# Side-chain swaps in a nanobody designed against UPF0102 protein COT89_01865

Target, UPF0102 protein COT89_01865 from Candidatus Colwellbacteria: MSKHIGLGRLGENIAVHYLEKEGHRIIERNYRKRYGELDVVALAPDKTLVFVEVKTVSGPEPRIAGEDQMTTSKLKKLRRMAEIYANNEKDLSNRSWRIDLITITTEGKEARVRHYKNI

Starting nanobody (numbered sequentially, not by an antibody scheme): DVQLVESGGGVVQPGGSLRLSCVASGYSISSLQMGWYRQAPGKEREKVAHIFRDGETLYADSAKGRFTISRDESKNTVYLQMNSLRPEDTAAYYCRAIDIRLNTSYWGQGTLVTVSS

In silico complex, binder last:
């Protein structure tokens, strides 16, 4: 019972593992404010500040075309959150930043990770 | 259950130095990321310094070159060496421990630093 992890939490854990294997350093997860939230905040290997949105879906066919899961309104909100975060972290004020999407598609016991940079 | 206790705050003149300590209990800091934050009266809390599990560090622009975060795993303690202190460094300083794998974090109670003549 207590070991049943929701699909979204499982996907985020997979995304964090993927990001670390790809040389990212995770700064924090689930940064939440009343006006929105950021799923993962990381530094890329080149020191770019990366805000990663994680979407997890299950099903026999990926419906993922990455950016199709991101509405224009949602992306605007993420960009605002990213800008606020970058300005409030003064070490990060002079860094390039970008927003990435990671989609996790589960099918049976398999999980497929797709990483869409700079959406 | 992780407890963090900061110490080393106090009153110092501009140009002075202080070393803050954050003693952790409950977990080994070797498995955690550690950071120092500060909050001046009427301001938002801001990150000052961060140390990753592999020892790499990150500093706020306002702290870079003047502050050094370090850790001593044998004492389960994280330090913030603050040199060339300025009045704008006056704040309550908080230690934070972050377990990325468990997605949890812990805060200390804070230690007050006042820089004034």
């Amino acid at each position: 019972m207590s070991k049943h992890i929701g699909l979204g939490r499982l996907g985020e854990n997979i995304a964090v593992h993927y990001l670390e294997k790809e040389g990212h350093r995770i700064i924090e997860r689930n940064y939440r404010k009343r006006y929105g939230e950021l799923d993962v905040v990381a530094l890329a290997p080149d020191k770019t500040l990366v805000f990663v949105e994680v979407k997890t879906v299950s099903g026999p066919e990926p419906r993922i075309a990455g950016e199709d899961q991101m509405t224009t309104s949602k992306l605007k909100k993420l960009r605002r959150m990213a800008e606020i975060y970058a300005n409030n972290e003064k070490d990060l004020s002079n860094r390039s930043w970008r927003i990435d999407l990671i989609t996790i598609t589960t099918e049976g016991k398999e999980a497929r990770v797709r990483h869409y940079k700079n959406i | 259950d992780v407890q963090l206790v900061e110490s080393g705050g106090g009153v110092v003149q501009p140009g002075g130095s202080l070393r803050l300590s954050c003693v952790a209990s409950g977990y080994s800091i070797s498995s955690l990321q550690m950071g120092w934050y500060r909050q001046a009266p009427g301001k938002e809390r801001e990150k000052v310094a961060h140390i990753f599990r592999d020892g790499e560090t990150l500093y706020a622009d306002s702290a870079k070159g003047r502050f050094t975060i370090s850790r001593d795993e044998s004492k389960n303690t994280v330090y913030l060496q603050m040199n060339s202190l300025r009045p704008e460094d006056t704040a309550a300083y908080y230690c934070r421990a972050i377990d990325i794998r468990l997605n949890t974090s812990y805060w200390g109670q804070g230690t007050l630093v006042t820089v004034s003549s």

All structures and binding outcomes described here were predicted by a model, and none was measured.

Trial 1. R53F+I100L+R101K, in CDR2 and CDR3, made the nanobody less likely to bind, by the model. The swaps replaced a positive charge with an aromatic ring and made conservative changes at the other positions. Neither the starting design nor the variant could be placed reliably on the target, so no contacts explained the decline. The start remained the working design.

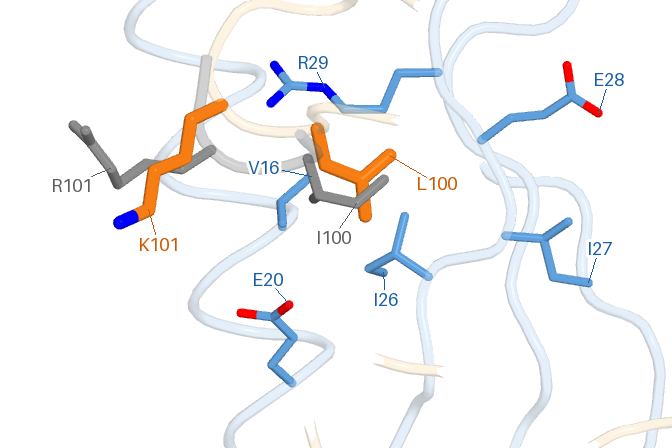
Binder swaps I100L+R101K near target V16, E20 and I26 to R29, with old side chains gray, new ones orange and target residues blue. These views use one predicted model apiece and draw its polar contacts as dashes; some don't hold up in repeat predictions, and the text doesn't count them.

Trial 2. With Q33G+Y59F+R96Y, one swap in each CDR, the model judged binding less likely. The variant lost a side chain, a hydroxyl and a positive charge. Its placement was still uncertain, and the swaps could not be assessed separately.

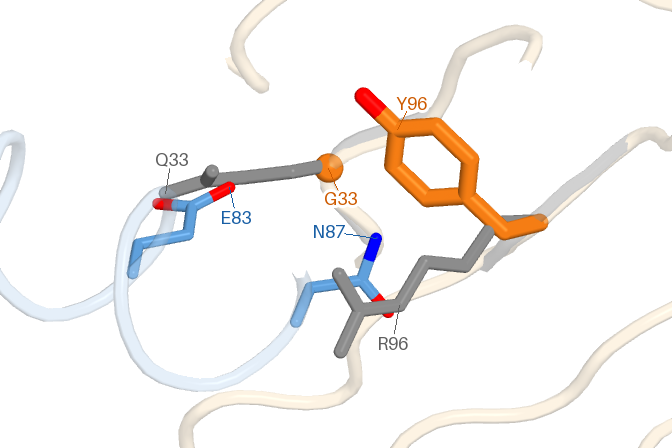
Binder swaps Q33G+R96Y near target E83 and N87, with the two designs superimposed.

Trial 3. F52A+E56Y+L58N, all in CDR2, lowered the predicted likelihood of binding. Hydrophobic bulk was removed at 52 and 58, and a ring replaced the acid at 56. No dependable interface emerged to show which change mattered.

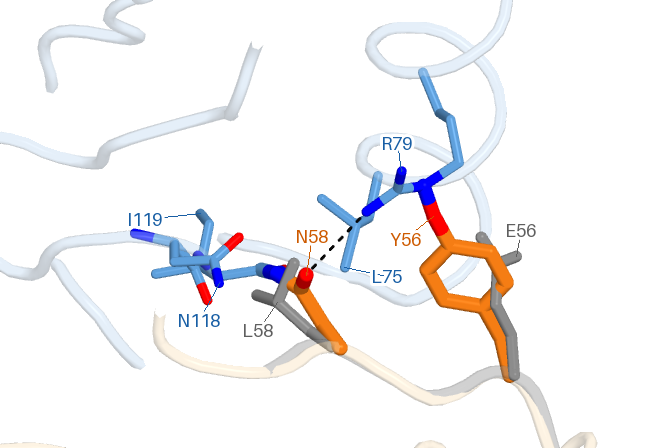
Binder swaps E56Y+L58N near target L75, R79, N118 and I119, with the two designs superimposed.

Trial 4. D54N left the design less likely to bind, by the model. This CDR2 swap removed a negative charge while keeping nearly the same shape. The charge may have been useful, but without a settled pose its partner could not be identified.

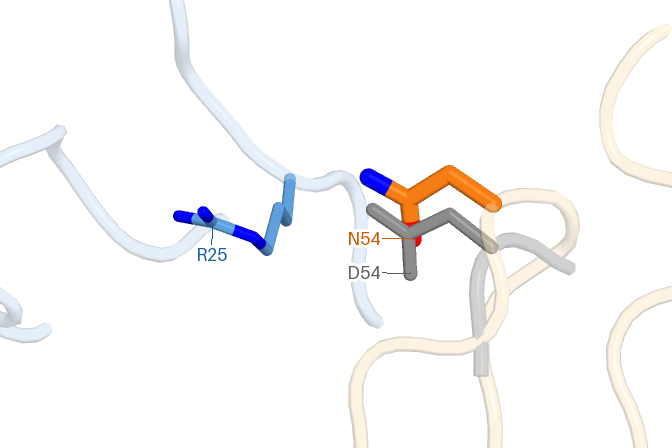
Binder swap D54N beside target R25.

Trial 5. The model rated E56I less likely to bind than the working design. A branched hydrophobic side chain took the place of a CDR2 acid, and the binding position stayed unresolved, leaving the cause open.

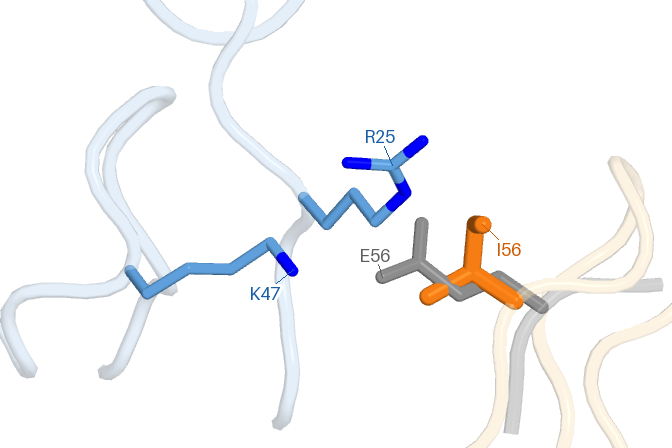
Binder swap E56I beside target R25 and K47.

Trial 6. For I100Q, binding was predicted to be less likely. The swap put a polar amide at a hydrophobic CDR3 position, again with no trustworthy contacts to interpret. The working design was still the unchanged start.

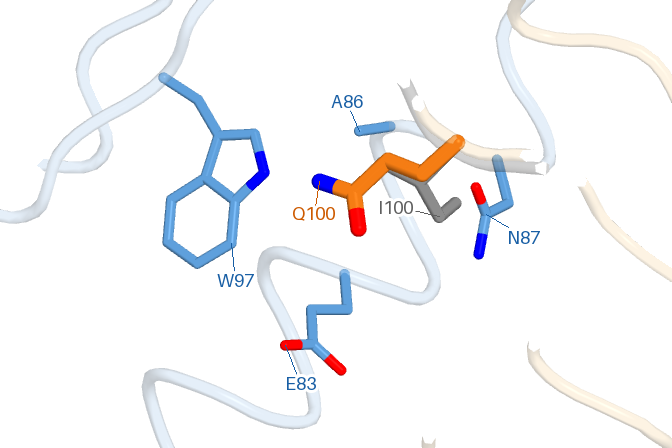
Binder swap I100Q near target E83, A86, N87 and W97, with the two designs superimposed.

Trial 7. N103R, in CDR3, made the nanobody more likely to bind, by the model. The design now adopted a well-defined pose. Binder R103 formed a salt bridge with E12 on a target helix, hydrogen-bonded to the target loop residue N30, and packed against both as well as target R9 and R29. Arginine's length and positive charge probably let it reach and pair with E12 as asparagine could not. That benefit apparently outweighed the like charges nearby on target R9, R29 and R32. N103R was carried into the working design.

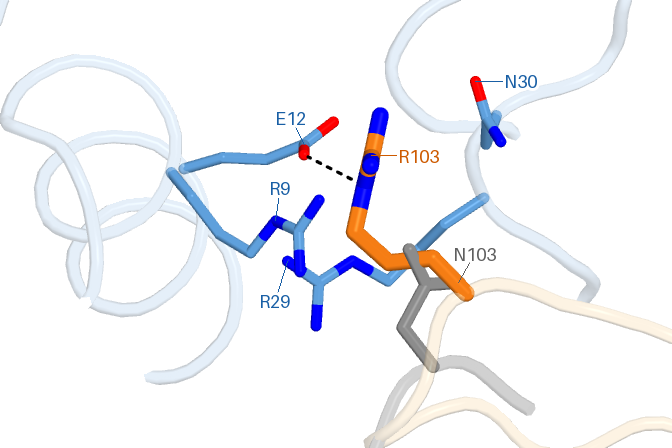
Binder swap N103R among target R9, E12, R29 and N30.

Trial 8. After Q33N+E56Y+Y59S, in CDR1 and CDR2, the model found the design far more likely to bind. Binder Q33 had hydrogen-bonded to the backbone of target I26, and the shorter N33 bonded to the backbone of both I26 and I27. Binder E56 had formed a salt bridge with target R25. Y56 gave that up but lay against target R25 and K47, whose long side chains offer surface for a ring. Binder Y59 had grazed target D91 and S93, and S59 grazed only D91.

Elsewhere, binder F52 gained packing against target I26, I27 and L43, and binder R103 was no longer close to target R32. Together these changes suggested a closer fit along the target strand from R25 to R29, although no single swap could be credited. All three joined the working design.

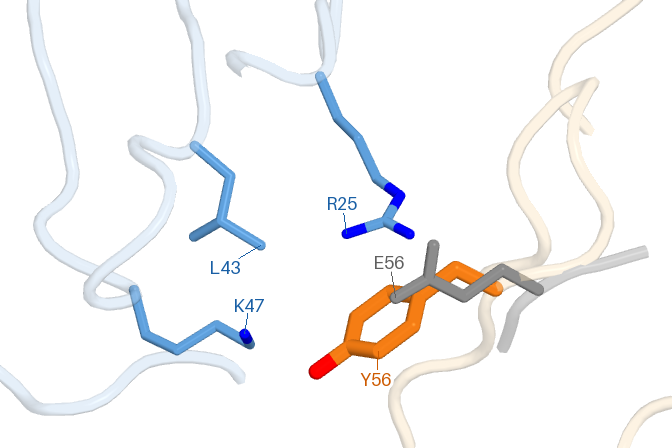
Binder swap E56Y beside target R25, L43 and K47.

Trial 9. N33I+R103D+T104L, in CDR1 and CDR3, was far less likely to bind, by the model. The complex no longer had a reliable pose. Isoleucine could not supply the side-chain hydrogen bonds that binder N33 made to the target backbone, and aspartate reversed the charge facing target E12. Binder T104 had made no consistent contact. The first two swaps were thus the more plausible causes, but neither was isolated.

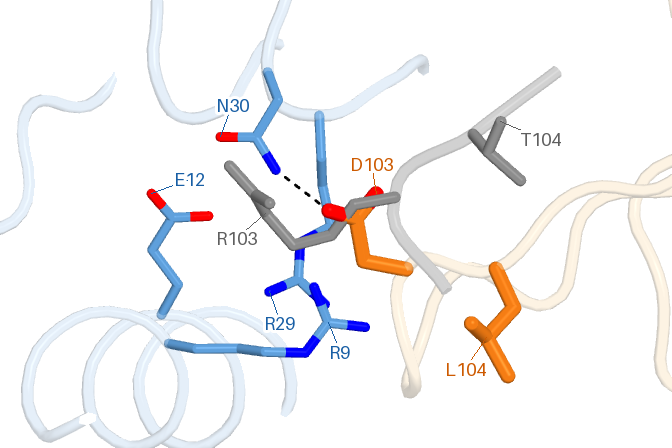
Binder swaps R103D+T104L near target R9, E12, R29 and N30.

Trial 10. The predicted chance of binding fell sharply with D54L+L58N+I100L, in CDR2 and CDR3. No firm placement remained. Leucine at 54 could not keep the salt bridge from binder D54 to target R25. Leucine at 100 altered the branching of a side chain that had rested on target I26, E28 and R29. Binder L58 had only brushed target L43 and L92, so its replacement was a less obvious suspect.

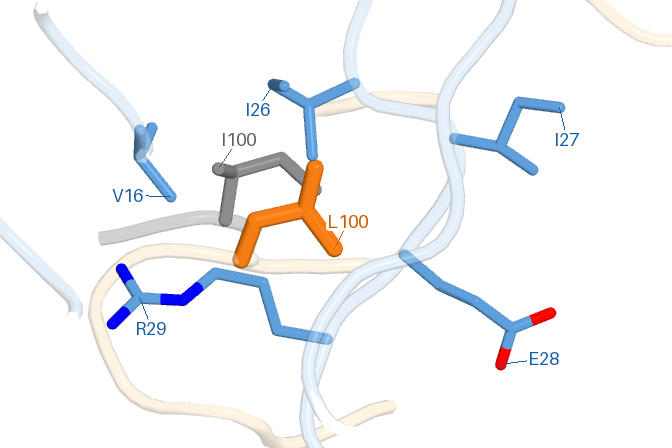
Binder swap I100L near target V16 and I26 to R29, with the two designs superimposed.

Trial 11. F52I made binding far less likely, by the model. In the working design, this CDR2 phenylalanine covered target R25, I26, I27 and L43, a largely hydrophobic patch on the strands. With isoleucine the pose became uncertain. Hydrophobicity alone therefore seemed insufficient, and the broad, flat ring was probably what suited the patch.

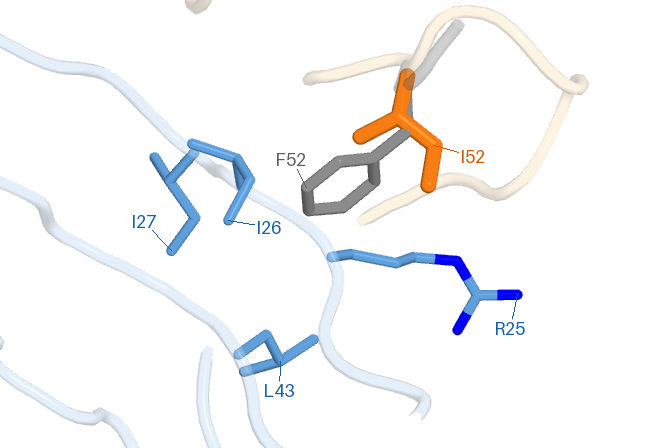
Binder swap F52I against target R25, I26, I27 and L43, with the two designs superimposed.

Trial 12. The model considered F52K+R96K+R103L, in CDR2 and CDR3, far less likely to bind. It could not position the variant with confidence. Lysine at 52 replaced the ring on the hydrophobic patch with a charge, and leucine at 103 could not pair with target E12 or hydrogen-bond to target N30 through its side chain. Binder R96 had formed a salt bridge with target E28. Lysine kept that charge, but its own effect was hidden by the other swaps.

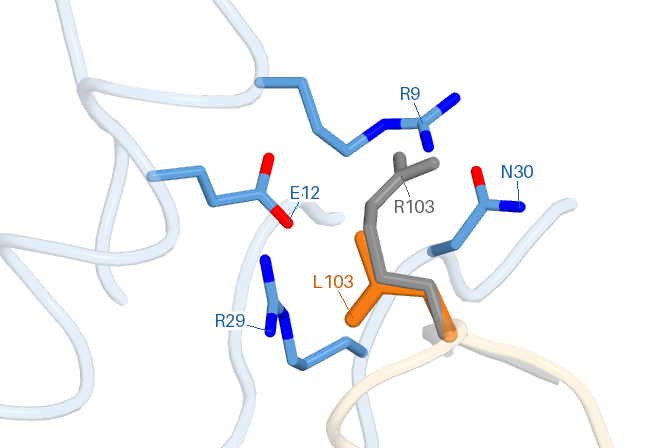
Binder swap R103L among target R9, E12, R29 and N30, with the two designs superimposed.

Trial 13. Y56E+S59Y+R103D, which restored the original CDR2 and changed CDR3, gave a design less likely to bind, by the model. A defined pose survived. Binder E56 still packed on target R25 and now formed a salt bridge with target K47, while binder Y59 lightly touched target D91 and L92. Binder D103 paired with target R9 and kept a hydrogen bond to N30, but sat near the like charge of E12. The binder's own K47, in the framework, gained a salt bridge with target E28.

Packing was lost between binder F52 and target I26, binder I98 and target E28, and binder I100 and target R29. The new charge pairs apparently did not make up for this looser fit. Because D103 was compatible with a pose here, it was probably not the sole cause of the result in trial 9.

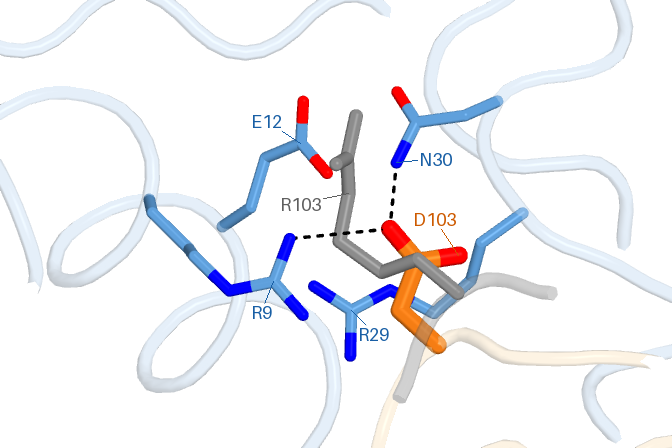
Binder swap R103D among target R9, E12, R29 and N30.

Trial 14. With D54A, the nanobody became far less likely to bind, by the model. Binder D54 had both packed on and formed a salt bridge with target R25, and trimming it to alanine left no reliable pose. Asparagine and leucine had also appeared here in poorer designs, consistent with a need for the negative charge.

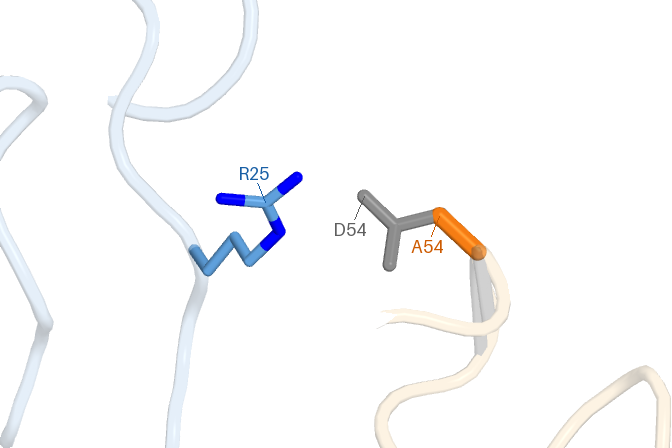
Binder swap D54A beside target R25, with the two designs superimposed.

Trial 15. I100Q, this time in the working design from trial 8, greatly reduced the modelled likelihood of binding. Binder Q100 kept the backbone hydrogen bond to target R29 and the packing on I26, but lost the packing that isoleucine had made on E28 and R29. Binder F52 also lost its packing on target I26. The backbone bond was evidently not enough, and the compact hydrophobic side chain probably helped seat the binder on the strand.

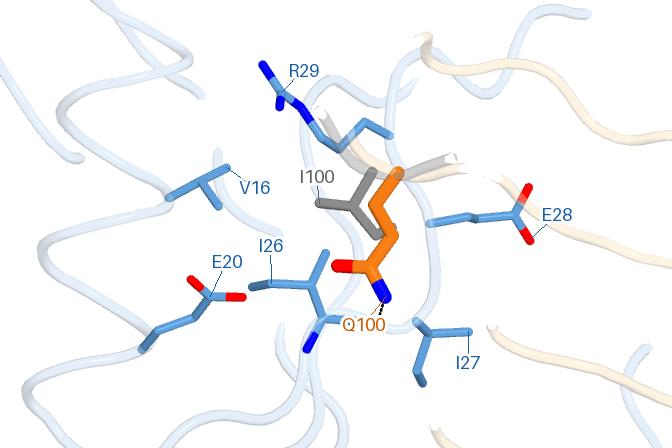
Binder swap I100Q near target V16, E20 and I26 to R29.

Trial 16. Y56Q was far less likely to bind, by the model. Binder Y56 had packed against target R25 and K47, whereas the glutamine variant had no settled pose. Glutamine offered neither tyrosine's ring nor the charge with which glutamate had paired with these basic residues, which may explain why designs with either of those could hold a pose.

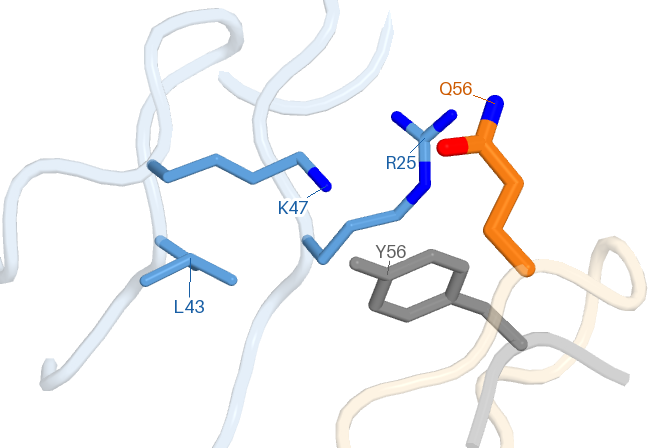
Binder swap Y56Q beside target R25, L43 and K47.

Trial 17. For Y56A+L58I+R103E, in CDR2 and CDR3, the model found binding far less likely. The placement was again unreliable. Alanine removed the ring from target R25 and K47, glutamate put a negative charge where arginine had paired with target E12, and isoleucine changed a marginal contact. Their separate effects were not resolved.

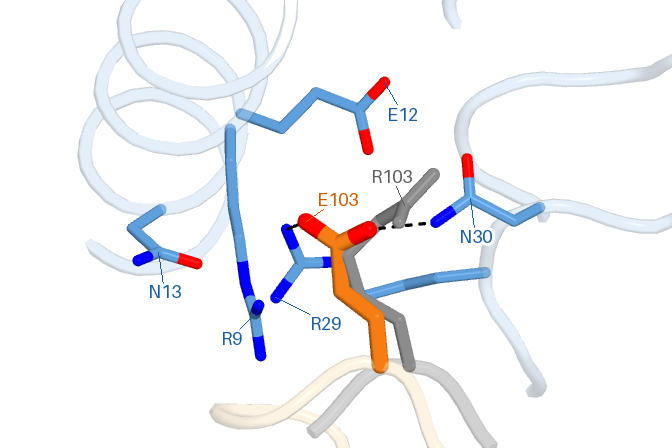
Binder swap R103E among target R9, E12, N13, R29 and N30.

The best design was the working design from trial 8, carrying Q33N+E56Y+Y59S+N103R. It had a confidently predicted interface and was far more likely to bind than the start, by the model.

Final nanobody: DVQLVESGGGVVQPGGSLRLSCVASGYSISSLNMGWYRQAPGKEREKVAHIFRDGYTLSADSAKGRFTISRDESKNTVYLQMNSLRPEDTAAYYCRAIDIRLRTSYWGQGTLVTVSS

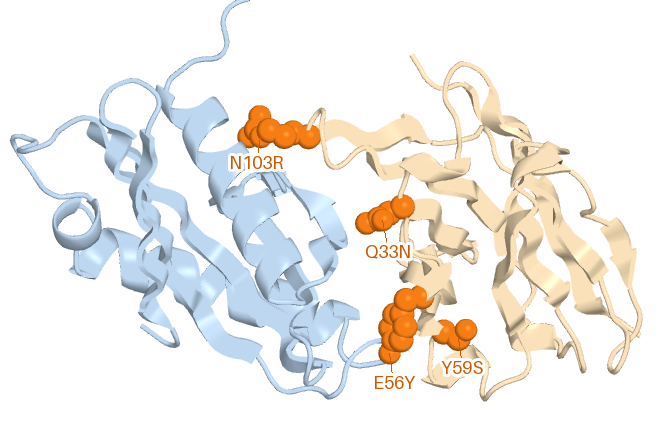
The final complex, with the target pale blue, the binder pale orange and side chains that differ from the start shown as orange spheres.

The predictions favored a binder that fitted closely along the target strand from R25 to R29 and paired with the charges around it. Single swaps supported an aromatic ring at binder 52 for target I26, I27 and L43, an acid at 54 for target R25, tyrosine at 56 against target R25 and K47, isoleucine at 100 on the strand, and arginine at 103 for target E12 and N30. Asparagine at binder 33 hydrogen-bonded to the strand's backbone, but was tested only alongside other swaps.

The modelled interface also included salt bridges from binder R53, R96 and K47 to target E20, E28 and E89, respectively, and packing of binder I98 on target E28, none tested on its own. Binder 58 and 59 were peripheral. The predictions argued against removing the ring at 52 or 56, neutralizing 54, making 100 polar, or giving up close packing for additional salt bridges.